# A minibinder against a MerR-type domain from Priestia endophytica

The surface covered by the binder lay mostly on helices in the C-terminal half of the target, an HTH merR-type domain-containing protein from Priestia endophytica. It combined methionines, leucines and aromatic residues with lysines and acidic side chains. The binder had 90 residues, and each candidate was made from the current lead and compared with it. All structures and binding outcomes here were computed rather than measured.

Target sequence: MSKNYTMKELVEQYNVSEDTLRYYEKIELLPPVDRKANGHRVYKEVHKETLKMIKCLKKTGMSLQQYLQALNVQLTENELHELDHIFDQNNG

Starting binder sequence: SSKFVDFLEFILEPENFEEGVDLLYEKFEFYLRMIDEGAPLSAIKLMGRAGLLAVTMALQFAKKHGFTKYAKKLAELESAVKAANEKVNQ

1. The first candidate changed Phe4 to Leu and Phe61 to Ser. Phe4, in the binder's first helix, had rested against target Met53, Leu75, Leu83 and Phe87, while Phe61, in the third, had met target Lys59. Predicted affinity was far lower, and no reliable binding arrangement emerged. Removing aromatic surface probably hurt, but the cost could not be assigned to either ring.

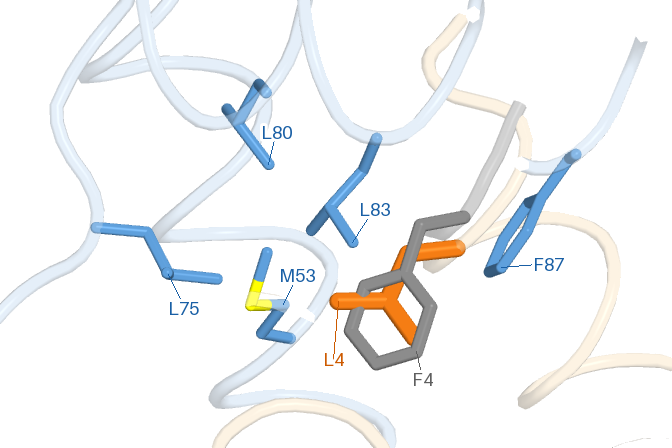
Phe4 to Leu near target Met53, Leu75, Leu83 and Phe87, with the old side chain gray, the new one orange and target residues blue. Dashes in these pictures mark polar contacts in a single prediction; the description keeps to bonds found in a majority of the models.

2. Two third-helix replacements followed, Leu46 to Ile and Leu53 to Tyr. Leu46 had lain against target Glu79, Glu82 and Leu83, and Leu53 against target Met53, Tyr67 and Leu71. The pair came out far behind in the prediction, with the binder's placement uncertain. Either isoleucine's branching near the backbone or tyrosine's bulk might have spoiled the fit.

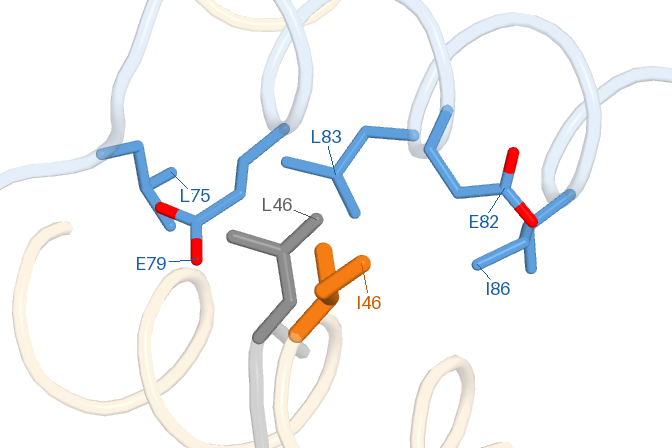
Leu46 to Ile beside target Glu79, Glu82 and Leu83.

3. Lys3 to Pro altered the start of the first helix, where the lysine had touched target Asp84, hydrogen-bonded to it through the backbone, and formed a salt bridge with target Asp88. Predicted affinity was lower. Proline, lacking both charge and a backbone NH, kept only a packing contact with Asp84. Binder Ser2 and Phe4 gained hydrogen bonds to that aspartate, but Phe4 left target Leu75 and binder Arg49 lost its bond to the target Val73 backbone. The losses apparently outweighed the gains.

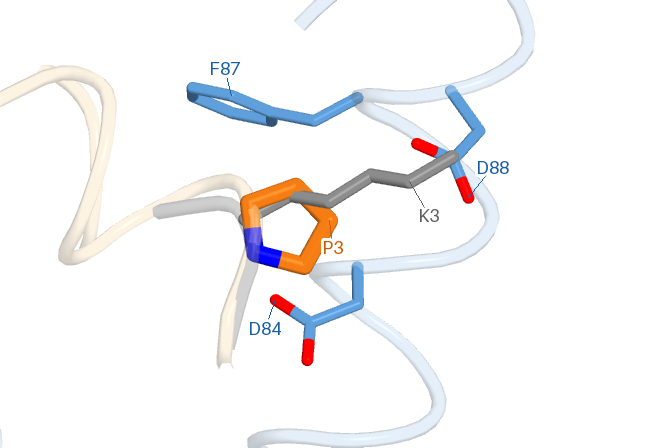
Lys3 to Pro near target Asp84, Phe87 and Asp88.

4. Val5 to Leu was combined with Leu46 to Lys. The first-helix valine had touched target Lys52, and the leucine target Glu79, Glu82 and Leu83. This candidate fell far behind in the prediction and had no dependable docked position. Although lysine might seem suited to the glutamates, it could have covered Leu83 poorly; the larger residue at position 5 was also a possible cause.

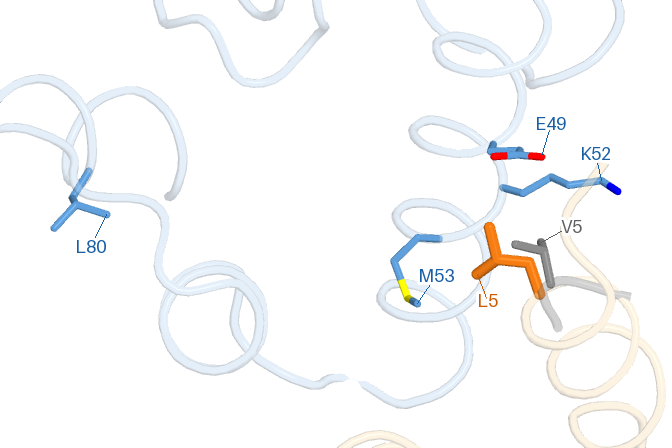
Val5 to Leu near target Glu49, Lys52 and Met53.

5. The next replacements were Ser2 to Gly, in the N-terminal loop, and Ala43 to Val, in the third helix. Ser2 had contacted target Glu49 and Leu80, whereas Ala43 had only grazed target Glu82 and Ile86. The result was lower predicted affinity. Glycine made little contact, and valine reached Ile86, but binder Phe30 and Met34 lost that residue and binder Met47 lost target Phe87. Valine may have displaced its neighbours, or glycine loosened the terminus.

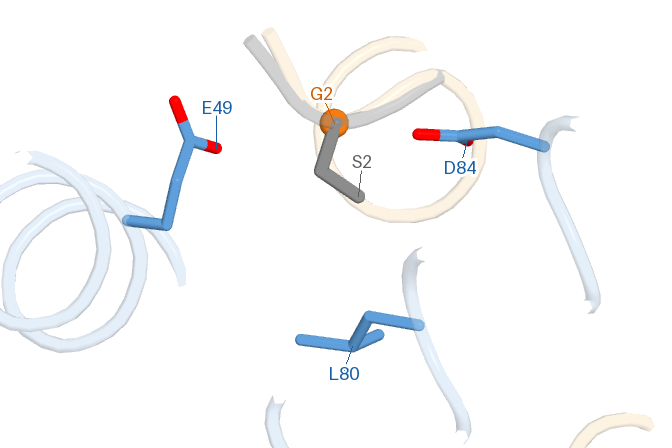
Ser2 to Gly near target Glu49, Leu80 and Asp84.

6. Phe61 to Leu and Lys64 to Leu changed the far end of the third helix. Phe61 had leaned on target Lys59, and Lys64 had hydrogen-bonded to the backbone of target Lys58 and Lys59. In the prediction, the candidate came out behind. Leu61 met target Thr60, while Leu64 merely brushed Lys59. Carbonyls at the end of a target helix welcome a donor, which leucine's side chain cannot supply, though neither replacement was tested alone.

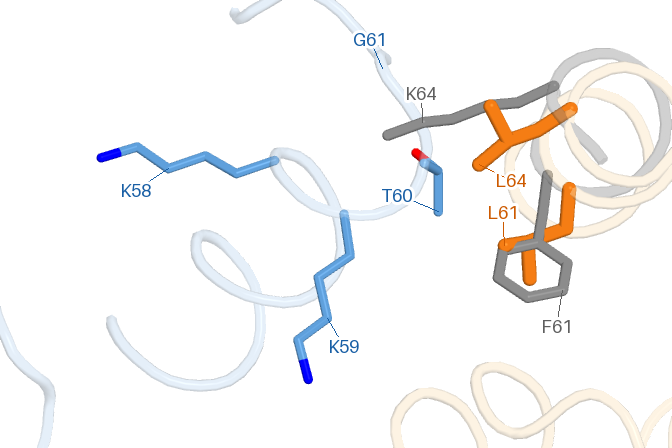
Lys64 to Leu and Phe61 to Leu beside target Lys58, Lys59, Thr60 and Gly61.

7. Leu8 to Glu, in the first helix, accompanied Leu12 to Phe, in the following loop. Leu8 had touched target Met53, and Leu12 target Cys56 and Thr60. Predicted affinity was much lower, and the complex could not be modelled with confidence. Burying a charge against methionine was a plausible cause, as was crowding by the new ring.

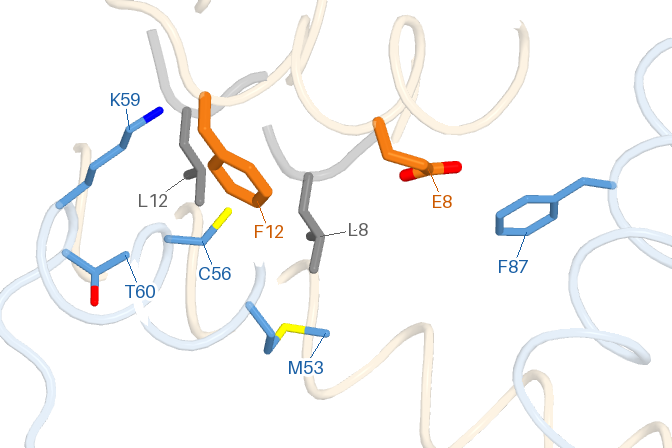
Leu12 to Phe and Leu8 to Glu, laid onto the earlier design's pose near target Met53, Cys56 and Thr60.

8. Leu32 to Glu concerned a second-helix residue with no persistent target contact. Predicted affinity was essentially unchanged, and the starting design remained the current lead. Glutamate made no lasting contact either, which probably explained why the charge was tolerated.

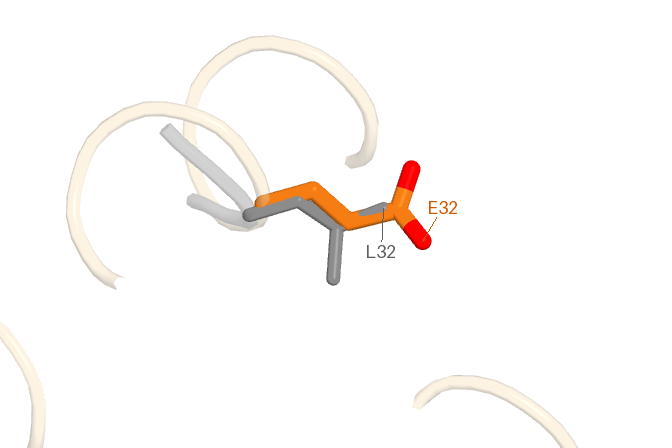
Leu32 to Glu, with no target residue near enough to draw.

9. Leu8 to Phe was paired with Gln60 to His. The leucine had contacted target Met53, and the third-helix glutamine target Thr60 and Met62. This candidate came out ahead in the prediction and became the current lead. Phe8 reached target Cys56 as well as Met53, and His60 kept glutamine's contacts while hydrogen-bonding to target Gln66. Binder Ser2 and Phe4 gained hydrogen bonds to target Asp84, although binder Glu9 lost its salt bridge to target Lys52. Aromatic rings often sit well against sulfur-containing side chains, so either replacement could have helped.

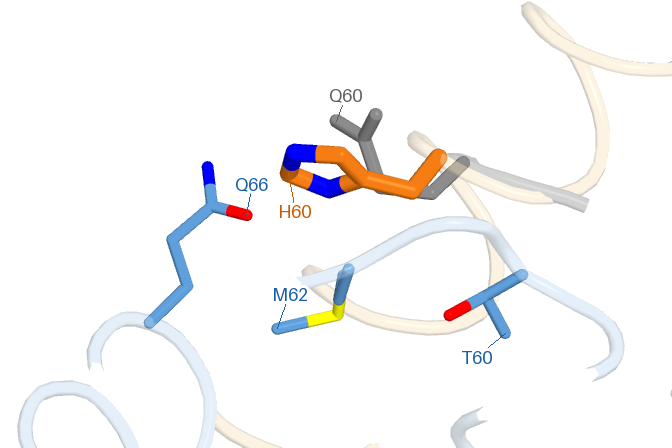
Gln60 to His beside target Thr60, Met62 and Gln66.

10. Lys3 to Pro was tried on the new lead, where the lysine touched target Asp84 and Asp88, with a backbone hydrogen bond to the first and a salt bridge to the second. Predicted affinity was higher, and proline was carried forward. It lay against both aspartates, and binder Leu53 gained contact with target Leu71, although His60 lost its bond to target Gln66. Proline can stabilize a helix's first turn, and this lead already bonded to Asp84 through Ser2 and Phe4. The contacts did not fully explain the contrast with candidate 3, but the effect appeared to depend on the surrounding sequence.

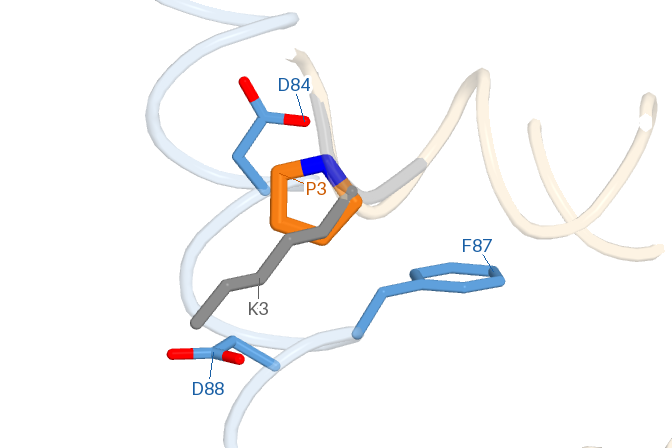
Lys3 to Pro in the Phe8 and His60 background, near target Asp84, Phe87 and Asp88.

11. Leu46 to Phe enlarged the residue lying against target Glu79, Glu82 and Leu83. The prediction put it far behind, without a trustworthy bound structure. Since this replacement stood alone, it suggested that the site fitted leucine closely and could not accommodate a rigid ring.

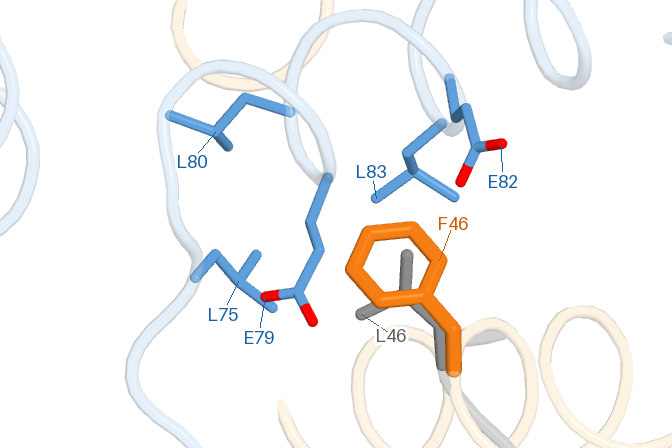
Leu46 to Phe among target Leu75, Glu79, Glu82 and Leu83.

12. Leu53 to Phe replaced a side chain that now contacted target Tyr67 and Leu71. Predicted affinity was far lower. The ring kept both partners and added target Met53, but binder Thr56 left target Met62. Hydrogen bonds from binder Lys27 to target Asn90 and from binder Arg49 to the target Leu71 backbone also disappeared. The extra bulk probably shifted the surrounding interface.

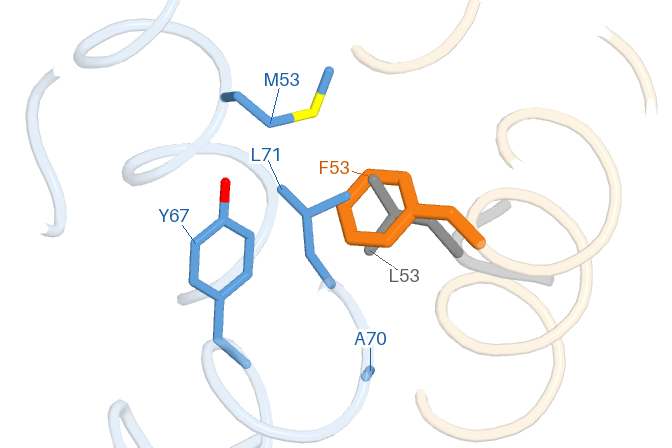
Leu53 to Phe among target Met53, Tyr67, Ala70 and Leu71.

13. Leu53 to Phe was next joined by Lys64 to Arg. Leu53 had met target Tyr67 and Leu71; Lys64 had touched target Thr60 and bonded to the backbone of target Lys58 and Lys59. The combination came out well behind in the prediction. Phe53 added target Met53 and Ala70, and Arg64 touched target Thr60 and Gly61 without lysine's hydrogen bonds. Binder Arg49 lost its bonds to the target backbone at Leu71 and Val73. Phe53 alone had been similarly costly, so arginine's share was unclear.

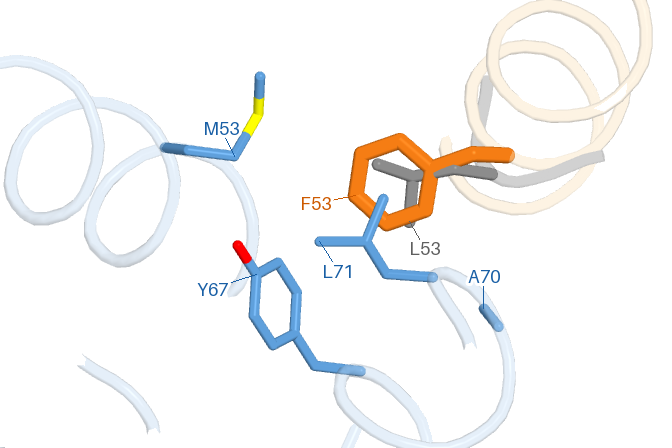
Leu53 to Phe, from the candidate also carrying Arg64, near target Met53, Tyr67, Ala70 and Leu71.

14. Leu46 to Phe and Leu53 to Phe were made together, at the positions facing target Glu79, Glu82 and Leu83 and target Tyr67 and Leu71, respectively. Much lower predicted affinity resulted, and no convincing complex was obtained. Neither ring appeared to relieve the other's poor fit.

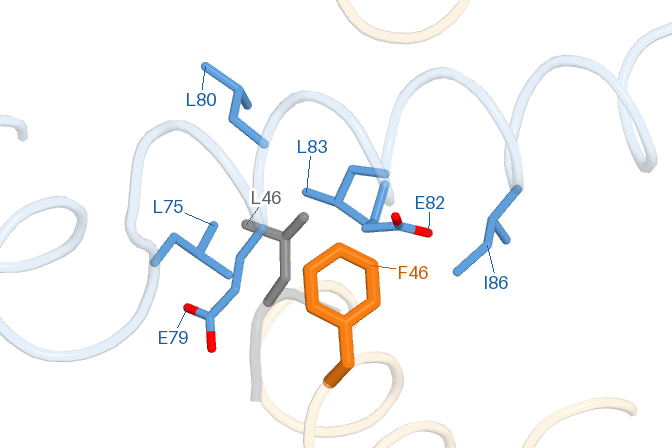
Leu46 to Phe, from the candidate also carrying Phe53, near target Glu79, Glu82 and Leu83.

15. Leu23 to Glu changed a second-helix residue that had no sustained contact with the target. It came out behind in the prediction. Glutamate made no stable contact either, yet binder Lys27 lost its bond to target Asn90 and binder Leu53 left target Leu71. The effect seemed indirect, perhaps through the binder's own packing.

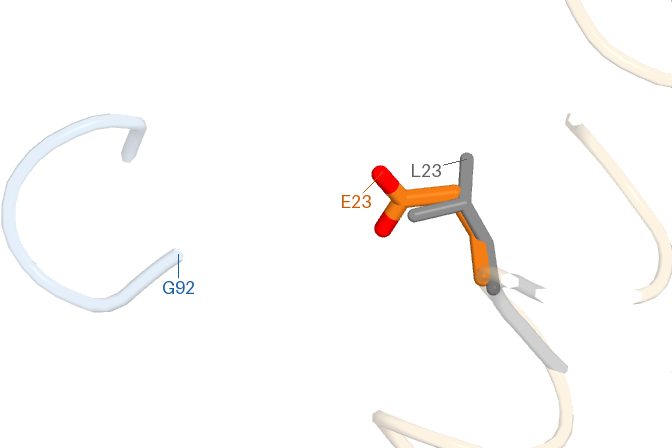
Leu23 to Glu near target Gly92.

16. Thr56 to Trp enlarged a third-helix residue that touched target Met62. The candidate drew about level in the prediction and was not kept. Tryptophan retained Met62 and reached target Gln69 and Ala70. There seemed to be room for it, but the added contact brought no clear benefit.

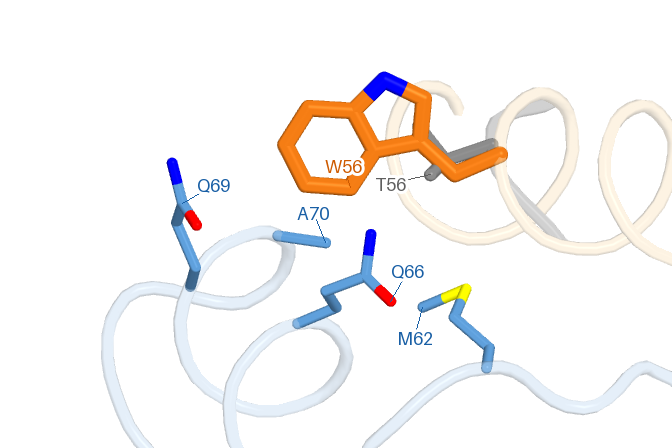
Thr56 to Trp near target Met62, Gln66, Gln69 and Ala70.

17. Leu53 to Phe was combined with its third-helix neighbour, Ala54 to Leu. Leu53 had contacted target Tyr67 and Leu71, while Ala54 had no regular target partner. Predicted affinity was lower, though by less than with Phe53 alone. Phe53 added target Ala70 and Leu54 reached target Phe87, but binder Arg49 again lost its bond to target Leu71, and binder Thr56 left target Met62. Leu54 may have partly compensated for the ring.

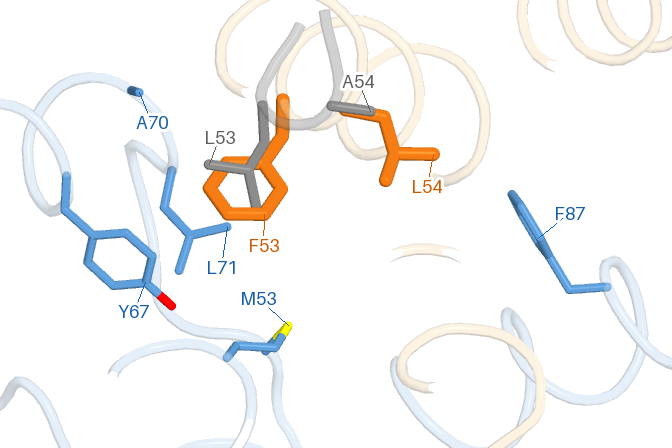
Leu53 to Phe and Ala54 to Leu near target Tyr67, Ala70, Leu71 and Phe87.

Candidate 10 was the best design overall, carrying Lys3 to Pro, Leu8 to Phe and Gln60 to His. Its predicted affinity was far higher than that of the starting design, and its interface was modelled with confidence.

Final binder sequence: SSPFVDFFEFILEPENFEEGVDLLYEKFEFYLRMIDEGAPLSAIKLMGRAGLLAVTMALHFAKKHGFTKYAKKLAELESAVKAANEKVNQ

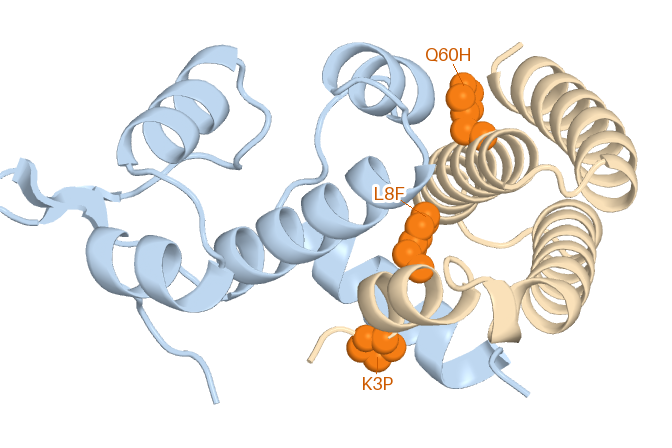
The final complex, with the target pale blue, the binder pale orange and side chains that differ from the start as orange spheres.

The predictions favored a closely fitted nonpolar centre. Binder Phe4 covered target Met53, Leu75, Leu80, Leu83 and Phe87, with Phe8 also on Met53, and binder Met57 spanned target residues from Met53 to Tyr67. Leucine was preferred at binder position 46, against target Glu79, Glu82 and Leu83, and at position 53, against target Tyr67 and Leu71.

Around that centre, the favored design placed hydrogen-bond donors: binder Ser2 and the Phe4 backbone at target Asp84, Lys27 at target Asn90 and Asn91, Arg49 at the target Leu71 and Val73 backbone, and Lys64 at the target Lys58 and Lys59 backbone. Arg49 also paired with target Glu79, and binder Glu13 with target Lys59. His60, against target Thr60 and Met62, was favored together with Phe8, and Pro3 only once both were present.

The predictions argued against phenylalanine at binder positions 46 and 53 and glutamate at 23, and less directly against shrinking Phe4, charging position 8 or replacing Lys64. Added contact was not enough when it cost neighbouring interactions.